Substitutions in a minibinder against phosphopantetheine adenylyltransferase

The site on bacterial phosphopantetheine adenylyltransferase poses a mixed chemical problem. Hydrophobic side chains from its helices and strands lie among charged residues and exposed backbone groups, so a binder has to cover nonpolar surface while leaving polar groups with either a partner or access to water. The binder here has 65 residues arranged in two helices. All structures and binding changes described are computational predictions, not experimental observations.

Target sequence: MKVAIYPGFFDPFTLGHFNIVERASLIFDRVIVSLAEDSPKKGLFTIDERFSMIQESLKGFSNVTVEMFSGLLVNYVKSKQSKVLIRGIRTVSDFEYEFQMALSNKAMARDIETLFMMTEGRYSFLSSTIIKEVARLGGNFDQMVPPIVSIKLKEKYDR

Starting binder sequence: SEEELERLQAESVAITFRLFDIFRRAREVDPGDREEIERIAREEREEWRLHHEVNKKIVDAIDAR

Predicted complex (target, then binder):
Amino acid sequence: MKVAIYPGFFDPFTLGHFNIVERASLIFDRVIVSLAEDSPKKGLFTIDERFSMIQESLKGFSNVTVEMFSGLLVNYVKSKQSKVLIRGIRTVSDFEYEFQMALSNKAMARDIETLFMMTEGRYSFLSSTIIKEVARLGGNFDQMVPPIVSIKLKEKYDR
Amino acid sequence: SEEELERLQAESVAITFRLFDIFRRAREVDPGDREEIERIAREEREEWRLHHEVNKKIVDAIDAR
């Protein structure tokens, strides 16, 4: 059974992230989108809010689920009987960094491989940081995020 | 299988860098140059097809271990 783990902060989940999940769902028997409970990062959305928005965004996929986890990522991956981590790539510098990290991670956990997945060119400029800034400044973000995320962003800014 | 996985990973890296080059060319192309825009789009479609195919082979090679 081919299981992939797609970890991220997802604050918020974007159409770029959606695109990666969509393409991964065609390759794997199961894709698990995963949120770290013990992340030190402060977000616009709580982990429960991020979980809910991701779950709603991905409900149309029969082989995609959303989970929260704690502790080391490699231990979580093993606990799901997965051999594959998905990393999203938008830029050359992201790829160079992620490739070096994957080589290092492979040295520490030989049974886990990293699959790099690029977003389509039309989504290559989307980041959660850019989307939050657009929202803060009153810009239009409807074409950058899934519908539920658009609704929740509007609610955060009383729109 | 390990050697095959390494070869497939190298192929994936090559496809990734070709896609980055295609994205750069798409940003830089003259908006009025419809022939170049169409050529870039065709190249992009082919590289995405290759990207999907190599990823399937990588996953199959991992699963076979």

Each variant is built on and compared with the reference, meaning the best design so far. Substitutions are always in the binder.

Variant 1. Once Glu6 to Arg is introduced, the predicted interaction with the target strengthens. Position 6, in helix 1, makes no lasting target contact with either side chain. Nearby, binder Gln9 gains a hydrogen bond to target Glu113, while binder Glu2 loses its salt bridge to target Lys106. The charge reversal may suit the surroundings of that target glutamate, but no direct contact explains the gain. Arg6 is carried forward.

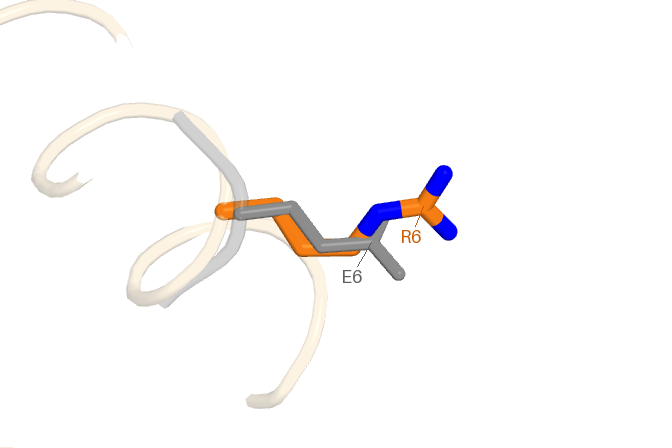
Glu6 to Arg, with the old side chain gray and the new one orange; target residues, blue in close-ups, are too distant to be drawn here. The close-ups each come from a single predicted structure, whose polar contacts are dashed; the discussion ignores those that don't recur across predictions.

Variant 2. All told, the Phe23 to Gln variant is predicted to bind about as well as the reference. The helix 1 phenylalanine rests against target Met118, Glu120 and Gly121, whereas glutamine keeps only Gly121. The ring's additional contacts apparently contribute little. The reference is unchanged.

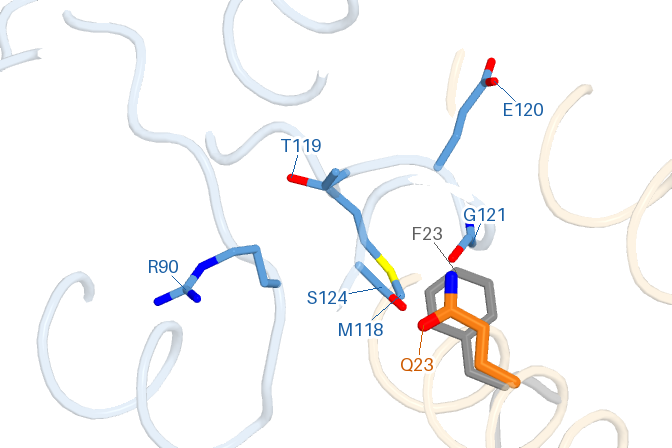
Phe23 to Gln, with target Met118, Glu120 and Gly121 among the residues drawn.

Variant 3. With Arg65 to Asp, modelled binding is diminished. The binder's terminal arginine forms a salt bridge with target Glu113 and a backbone hydrogen bond with target Lys83, although it also lies near the like charge of target Lys106. Aspartate only grazes Lys83. Binder Gln9 loses its hydrogen bond to Glu113 as well, while binder Thr16 gains contact with target Phe95. Removing a positive partner from an acidic target residue is the likely cost. Arg65 stays.

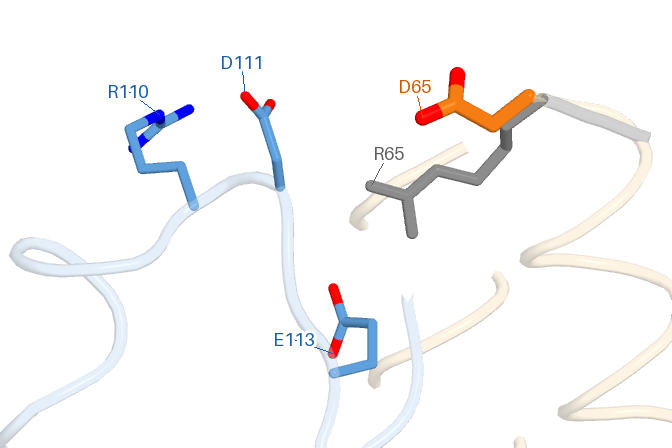
Arg65 to Asp, shown with target Arg110, Asp111 and Glu113.

Variant 4. Checked computationally, His51 to Trp looks like a wash. In helix 2, histidine touches target Met118, while the larger indole reaches target Arg23, Ile27 and Met117. Binder Phe23 adds contact with target Ser124, and binder Glu44 hydrogen bonds to the backbone of target Gly121. However, binder His52 and Lys56 lose target Ile27, and binder Ile58 loses target Leu115. The extra bulk seems to redistribute contact without improving the fit, and it is not kept.

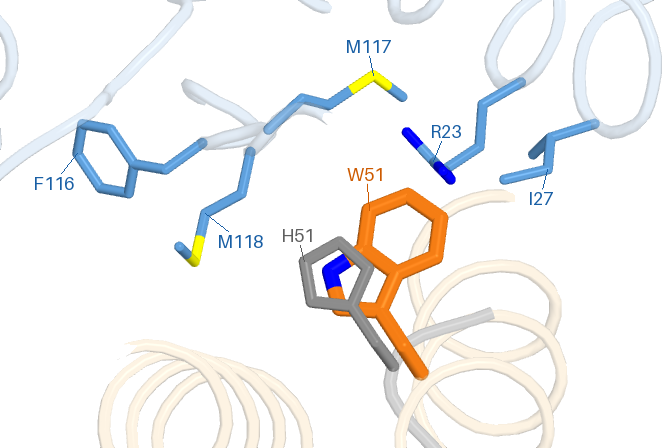
His51 to Trp, shown with target Arg23, Ile27, Phe116, Met117 and Met118.

Variant 5. The combination of Arg27 to Lys and Asp60 to Glu is neutral for predicted binding. Both substitutions preserve charge but alter shape. In helix 1, lysine only brushes target Phe125, which arginine lies against. In helix 2, glutamate does not maintain the aspartate's salt bridge to target Lys2. Neither contact appears essential, perhaps because water competes well for such charged groups. The reference stands.

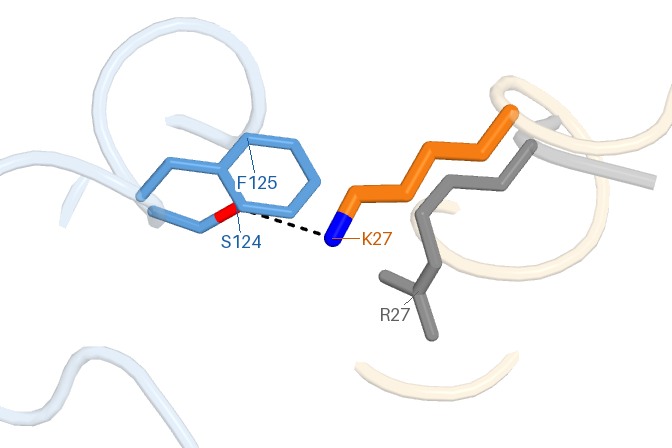
Arg27 to Lys, shown with target Ser124 and Phe125.

Variant 6. Computed against the reference, Phe17 to Ser with Phe23 to Tyr is negative for binding. Both positions are in helix 1. Binder Phe17 covers target Val92 and Phe95, and the small, polar serine holds neither. Tyrosine keeps target Met118 and Gly121, drops Glu120 and adds a hydrogen bond to the Gly121 backbone. Binder Thr16 and His51 also lose target Met118. Uncovering hydrophobic surface is a plausible cause, though this pair alone cannot separate the substitutions. Neither is kept.

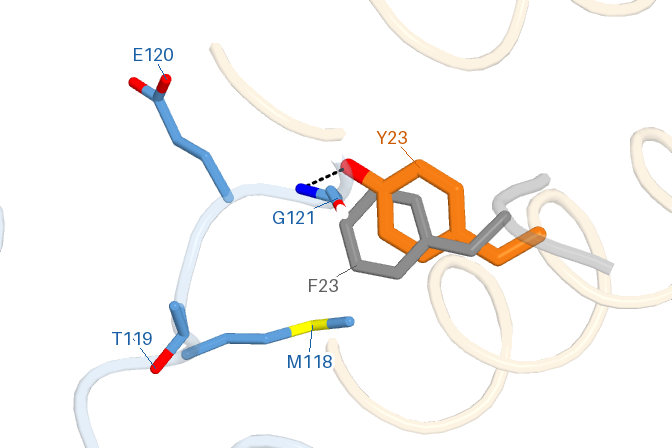
Phe23 to Tyr, shown with target Met118, Thr119, Glu120 and Gly121.

Variant 7. Once Trp48 to Met is introduced, the modelled interaction strengthens. The helix 2 tryptophan touches target Arg23, Met118, Thr119 and Glu120, and methionine retains just Arg23 and Glu120. Binder Phe23 now meets target Ser124, and binder Glu44 hydrogen bonds to the backbone of target Gly121. A slimmer, flexible side chain may let the binder settle more comfortably against this loop. The same new contacts bring no net gain in variant 4, however, so they may be only part of the explanation. Met48 joins Arg6 in the reference.

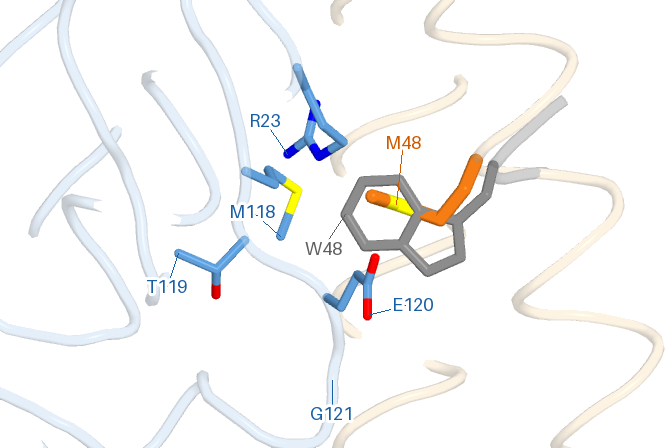
Trp48 to Met, shown with target Arg23 and the stretch from Met118 to Gly121.

Variant 8. All told, the variant with Thr16 to Met and Val59 to Ala is predicted to bind more strongly. In helix 1, threonine touches only target Met118, while the longer, nonpolar methionine spans Phe95, Phe116 and Met118. In helix 2, alanine keeps target Phe28 but gives up Lys2 and Ile27. Binder Asn55 gains a hydrogen bond to the target Phe116 backbone, binder Met48 trades target Arg23 for Met118, and binder Phe20 loses target Arg90. Better filling of the hydrophobic patch could account for the gain, but the substitutions arrive together and neither can yet take the credit. Both are carried forward.

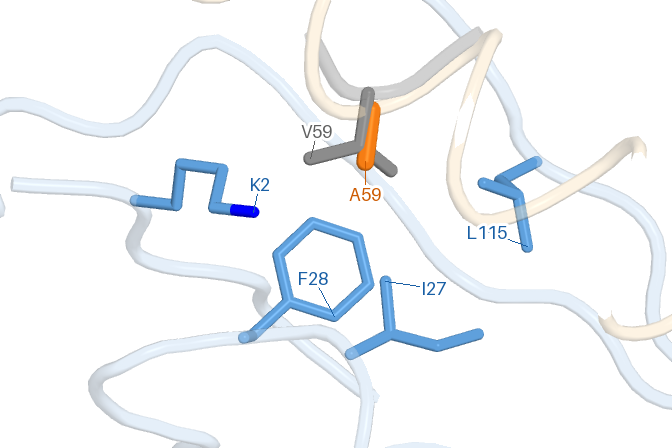
Val59 to Ala, shown with target Lys2, Ile27, Phe28 and Leu115.

Variant 9. With Asp63 to Ala, predicted binding is preserved. Near the end of helix 2, both side chains lie against target Lys2. The aspartate makes no salt bridge with that lysine, which may be why its charge is dispensable. The reference keeps Asp63.

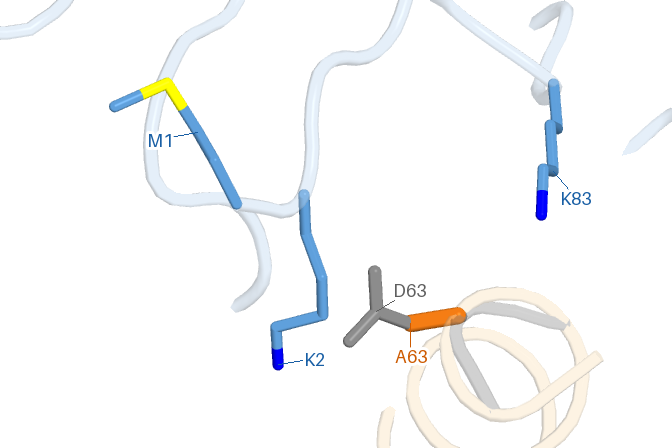
Asp63 to Ala, shown with target Met1, Lys2 and Lys83.

Variant 10. Checked in the model, Phe23 to His with Ala59 to Val looks about even with the reference. Histidine stays against target Gly121 and hydrogen bonds to its backbone, but loses Met118 and Ser124. Valine extends beyond target Phe28 to Lys2, Ile27 and Leu115, and binder Arg27 picks up target Phe125. The effects may cancel, or both positions may simply be tolerant. Neither substitution is kept.

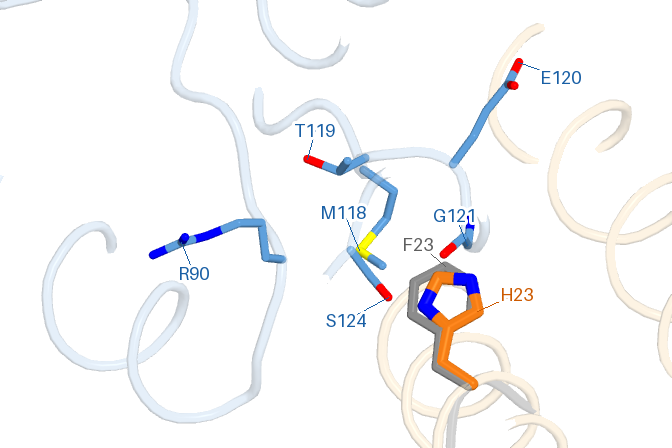
Phe23 to His, with target Met118, Gly121 and Ser124 among the residues drawn.

Variant 11. The Ala61 to Val substitution is neutral for computed binding. Neither side chain at this helix 2 position makes a persistent target contact, so the added nonpolar bulk presumably has nothing to cover. Ala61 stays.

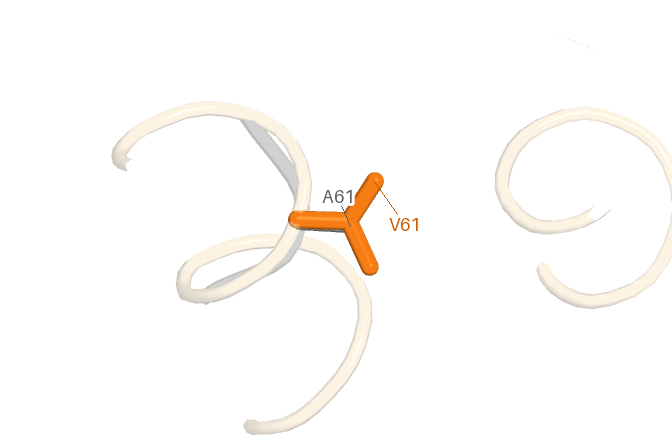
Ala61 to Val, with no target residue near enough to be drawn.

Variant 12. Computed against the reference, Asp63 to Gln is flat for binding. Glutamine touches target Lys2 as aspartate does. Taken with variant 9, this suggests that neither charge nor length matters much here. The reference is unchanged.

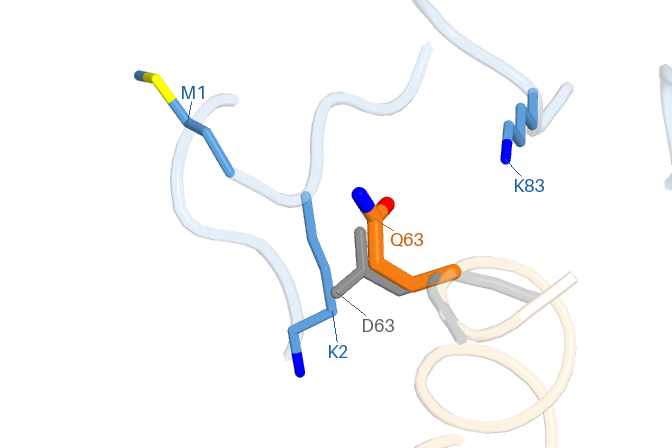
Asp63 to Gln, shown with target Met1, Lys2 and Lys83.

Variant 13. Once Ala59 to Val and Asp63 to Ala are introduced, the predicted interaction persists essentially unaltered. Valine again adds target Lys2, Ile27 and Leu115 to the Phe28 contact, and binder Ala63 still touches target Lys2. Binder Asn55 loses its hydrogen bond to the target Phe116 backbone. This design differs from variant 9 only at position 59 and fares similarly, so alanine and valine seem interchangeable there. By inference, binder Met16 is the likelier source of the gain in variant 8. The reference stands.

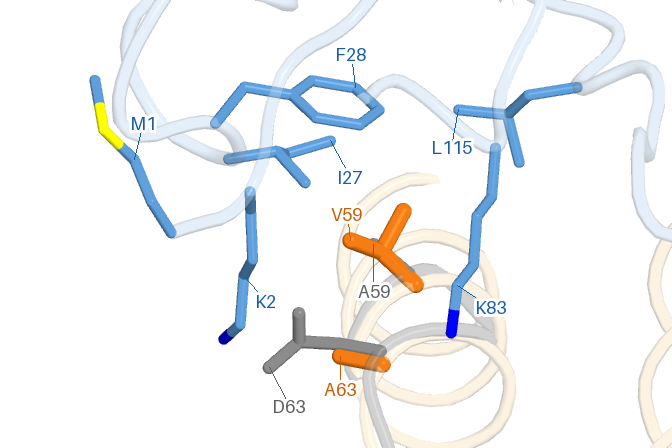
Ala59 to Val and Asp63 to Ala, shown with target Met1, Lys2, Ile27, Phe28, Lys83 and Leu115.

Variant 14. All told, the Asn55 to Trp variant is expected to bind more weakly. The helix 2 asparagine touches target Leu115 and hydrogen bonds to the Phe116 backbone. Tryptophan keeps both interactions and adds target Ile27 and Met117, while binder His51 and His52 gain target Met118 and Leu26, respectively. These contacts do not explain the loss. One possibility is that a large ring fits beside the target strand only with strain. Asn55 stays.

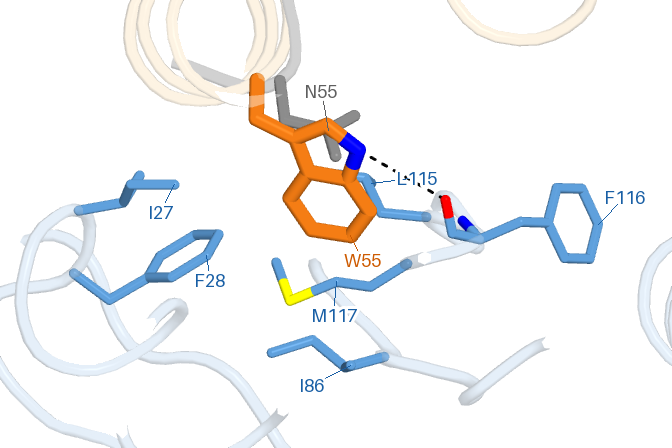
Asn55 to Trp, with target Ile27, Leu115, Phe116 and Met117 among the residues drawn.

Variant 15. With Phe20 to Lys and Ile58 to Tyr, computed binding is diminished. In helix 1, Phe20 nestles among target Ile89, Thr91, Val92, Phe95 and Met118, of which lysine retains only Val92. In helix 2, tyrosine keeps the isoleucine's contact with target Leu115 and adds a hydrogen bond to the Thr114 backbone. Binder Leu5 and Gln9 lose target Glu113, binder Met48 shifts from target Met118 to Arg23, and binder Arg65 hydrogen bonds to the target Asp111 backbone. Placing a charge in a largely nonpolar patch is probably costly, although the tyrosine may contribute. Neither substitution is kept.

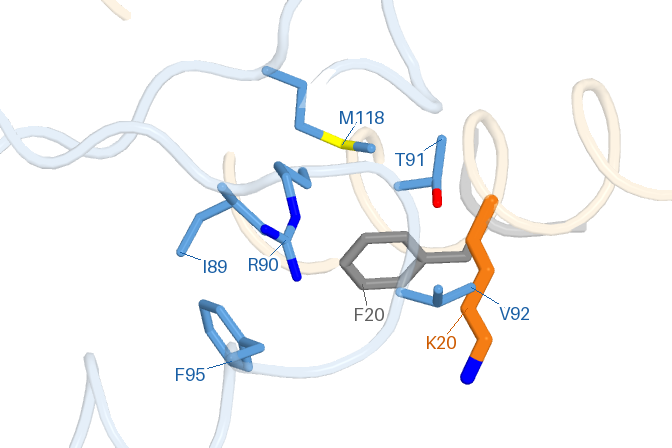
Phe20 to Lys, shown with target Ile89, Arg90, Thr91, Val92, Phe95 and Met118.

Variant 16. Checked computationally, Val13 to Tyr looks like a wash. The helix 1 valine touches target Phe95, and tyrosine extends to Phe99 and Phe116 as well. Binder Met16 also reaches target Ile89. There seems to be room for a ring, but the wider contact brings no evident reward. Val13 stays.

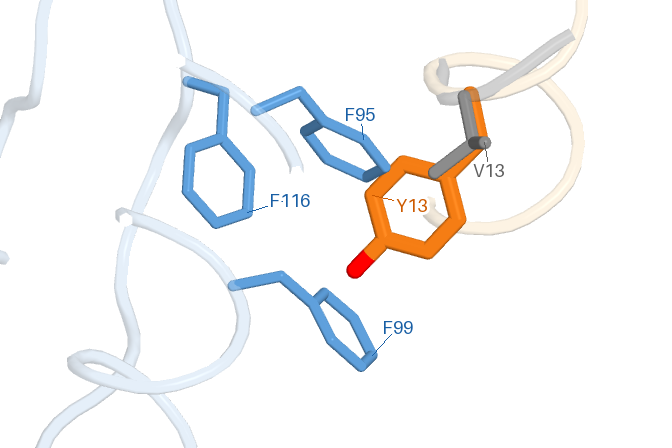
Val13 to Tyr, shown with target Phe95, Phe99 and Phe116.

Variant 17. The combination of Ser12 to Ala and Phe20 to Val hurts predicted binding. In helix 1, serine only skims target Phe116, and alanine has no lasting contact. Valine keeps target Thr91 and Met118 but loses Ile89, Val92 and Phe95. Helix 2 contacts also shift: binder His51 meets target Met117 and Met118, hydrogen bonding to the latter's backbone, while binder Met48, Asn55 and Lys56 lose their respective interactions with target Met118, Phe116 and Ile27. Read with variant 15, this suggests that position 20 needs size as well as hydrophobicity, though neither variant changes it alone. The reference is unchanged.

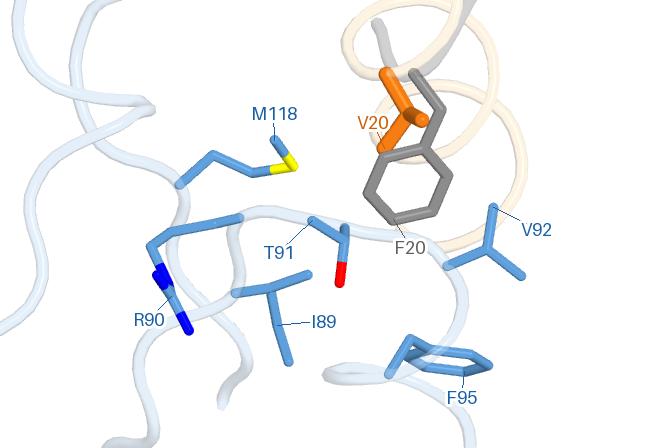
Phe20 to Val, shown with target Ile89, Arg90, Thr91, Val92, Phe95 and Met118.

Variant 18. Computed against the reference, His51 to Leu with Asn55 to Tyr is negative for binding. Histidine lightly touches the target strand from Phe116 to Met118, whereas leucine settles on Met118. Tyrosine keeps the asparagine's interactions, adds contact with target Ile27, Phe116 and Met117, and hydrogen bonds to the Met118 backbone. Binder Met16 and Phe23 gain target Ile89 and Glu120, respectively, while binder Met48 loses target Met118. As in variant 14, a ring at position 55 accompanies more contact and a poorer outcome. Crowding is a possible reason, but a cost from the leucine cannot be excluded. Neither substitution is kept.

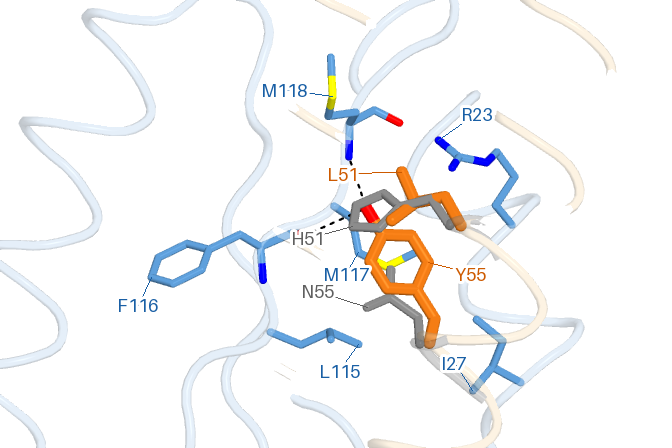
Asn55 to Tyr and His51 to Leu, shown with target Arg23, Ile27 and Leu115 through Met118.

Variant 19. Once Phe23 to Tyr is introduced alone, the modelled interaction stays about the same. Tyrosine preserves contact with target Met118, Gly121 and Ser124 and adds hydrogen bonds to the backbones of Thr119 and Gly121. These may merely replace bonds to water. Although the reference has changed since variant 6, this result points to Phe17 to Ser as the likelier cause of that loss. Phe23 stays.

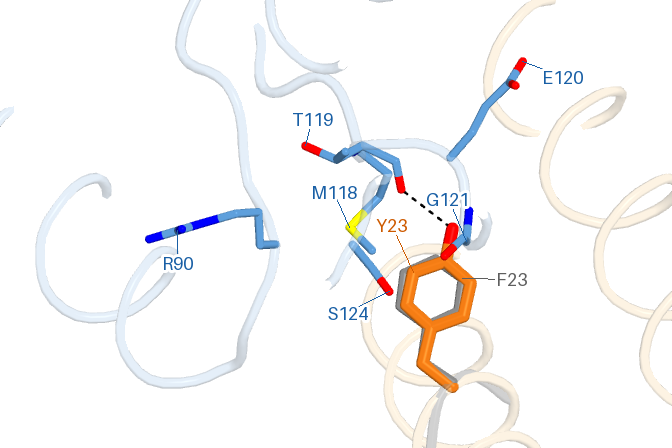
Phe23 to Tyr, with target Met118, Thr119, Gly121 and Ser124 among the residues drawn.

The best design overall is variant 8, which carries Glu6 to Arg, Thr16 to Met, Trp48 to Met and Val59 to Ala. It ranks far above the starting binder in the predictions, and its interface is modelled with confidence.

Final binder sequence: SEEELRRLQAESVAIMFRLFDIFRRAREVDPGDREEIERIAREEREEMRLHHEVNKKIADAIDAR

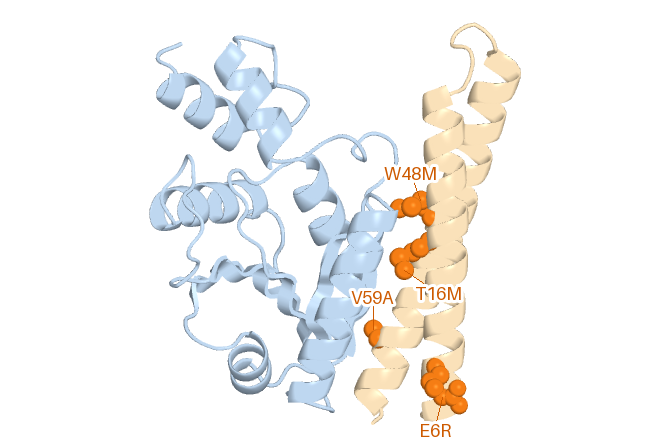
The whole final complex, with the target pale blue, the binder pale orange and the side chains that differ from the start as orange spheres.

Against this target, the predictions favor substantial nonpolar side chains on helix 1, covering the patch around target Val92, Phe95, Phe116 and Met118. Binder Met16, Phe17 and Phe20 appear to carry this part of the interface, although the evidence comes from paired substitutions. On helix 2, they favor flexible methionine over tryptophan at position 48 and compact asparagine at position 55, beside the target strand. They also favor arginine over an acidic residue at binder position 65, where it pairs with target Glu113, and at position 6, where the benefit seems indirect.

The choices to avoid are those that accompany weaker predicted binding: serine at binder position 17, a smaller or charged residue at 20, a large aromatic ring at 55 and aspartate at 65. Binder positions 13, 23, 59, 61 and 63 appear to tolerate the alternatives tried, and adding contacts or hydrogen bonds is not by itself enough to improve predicted binding.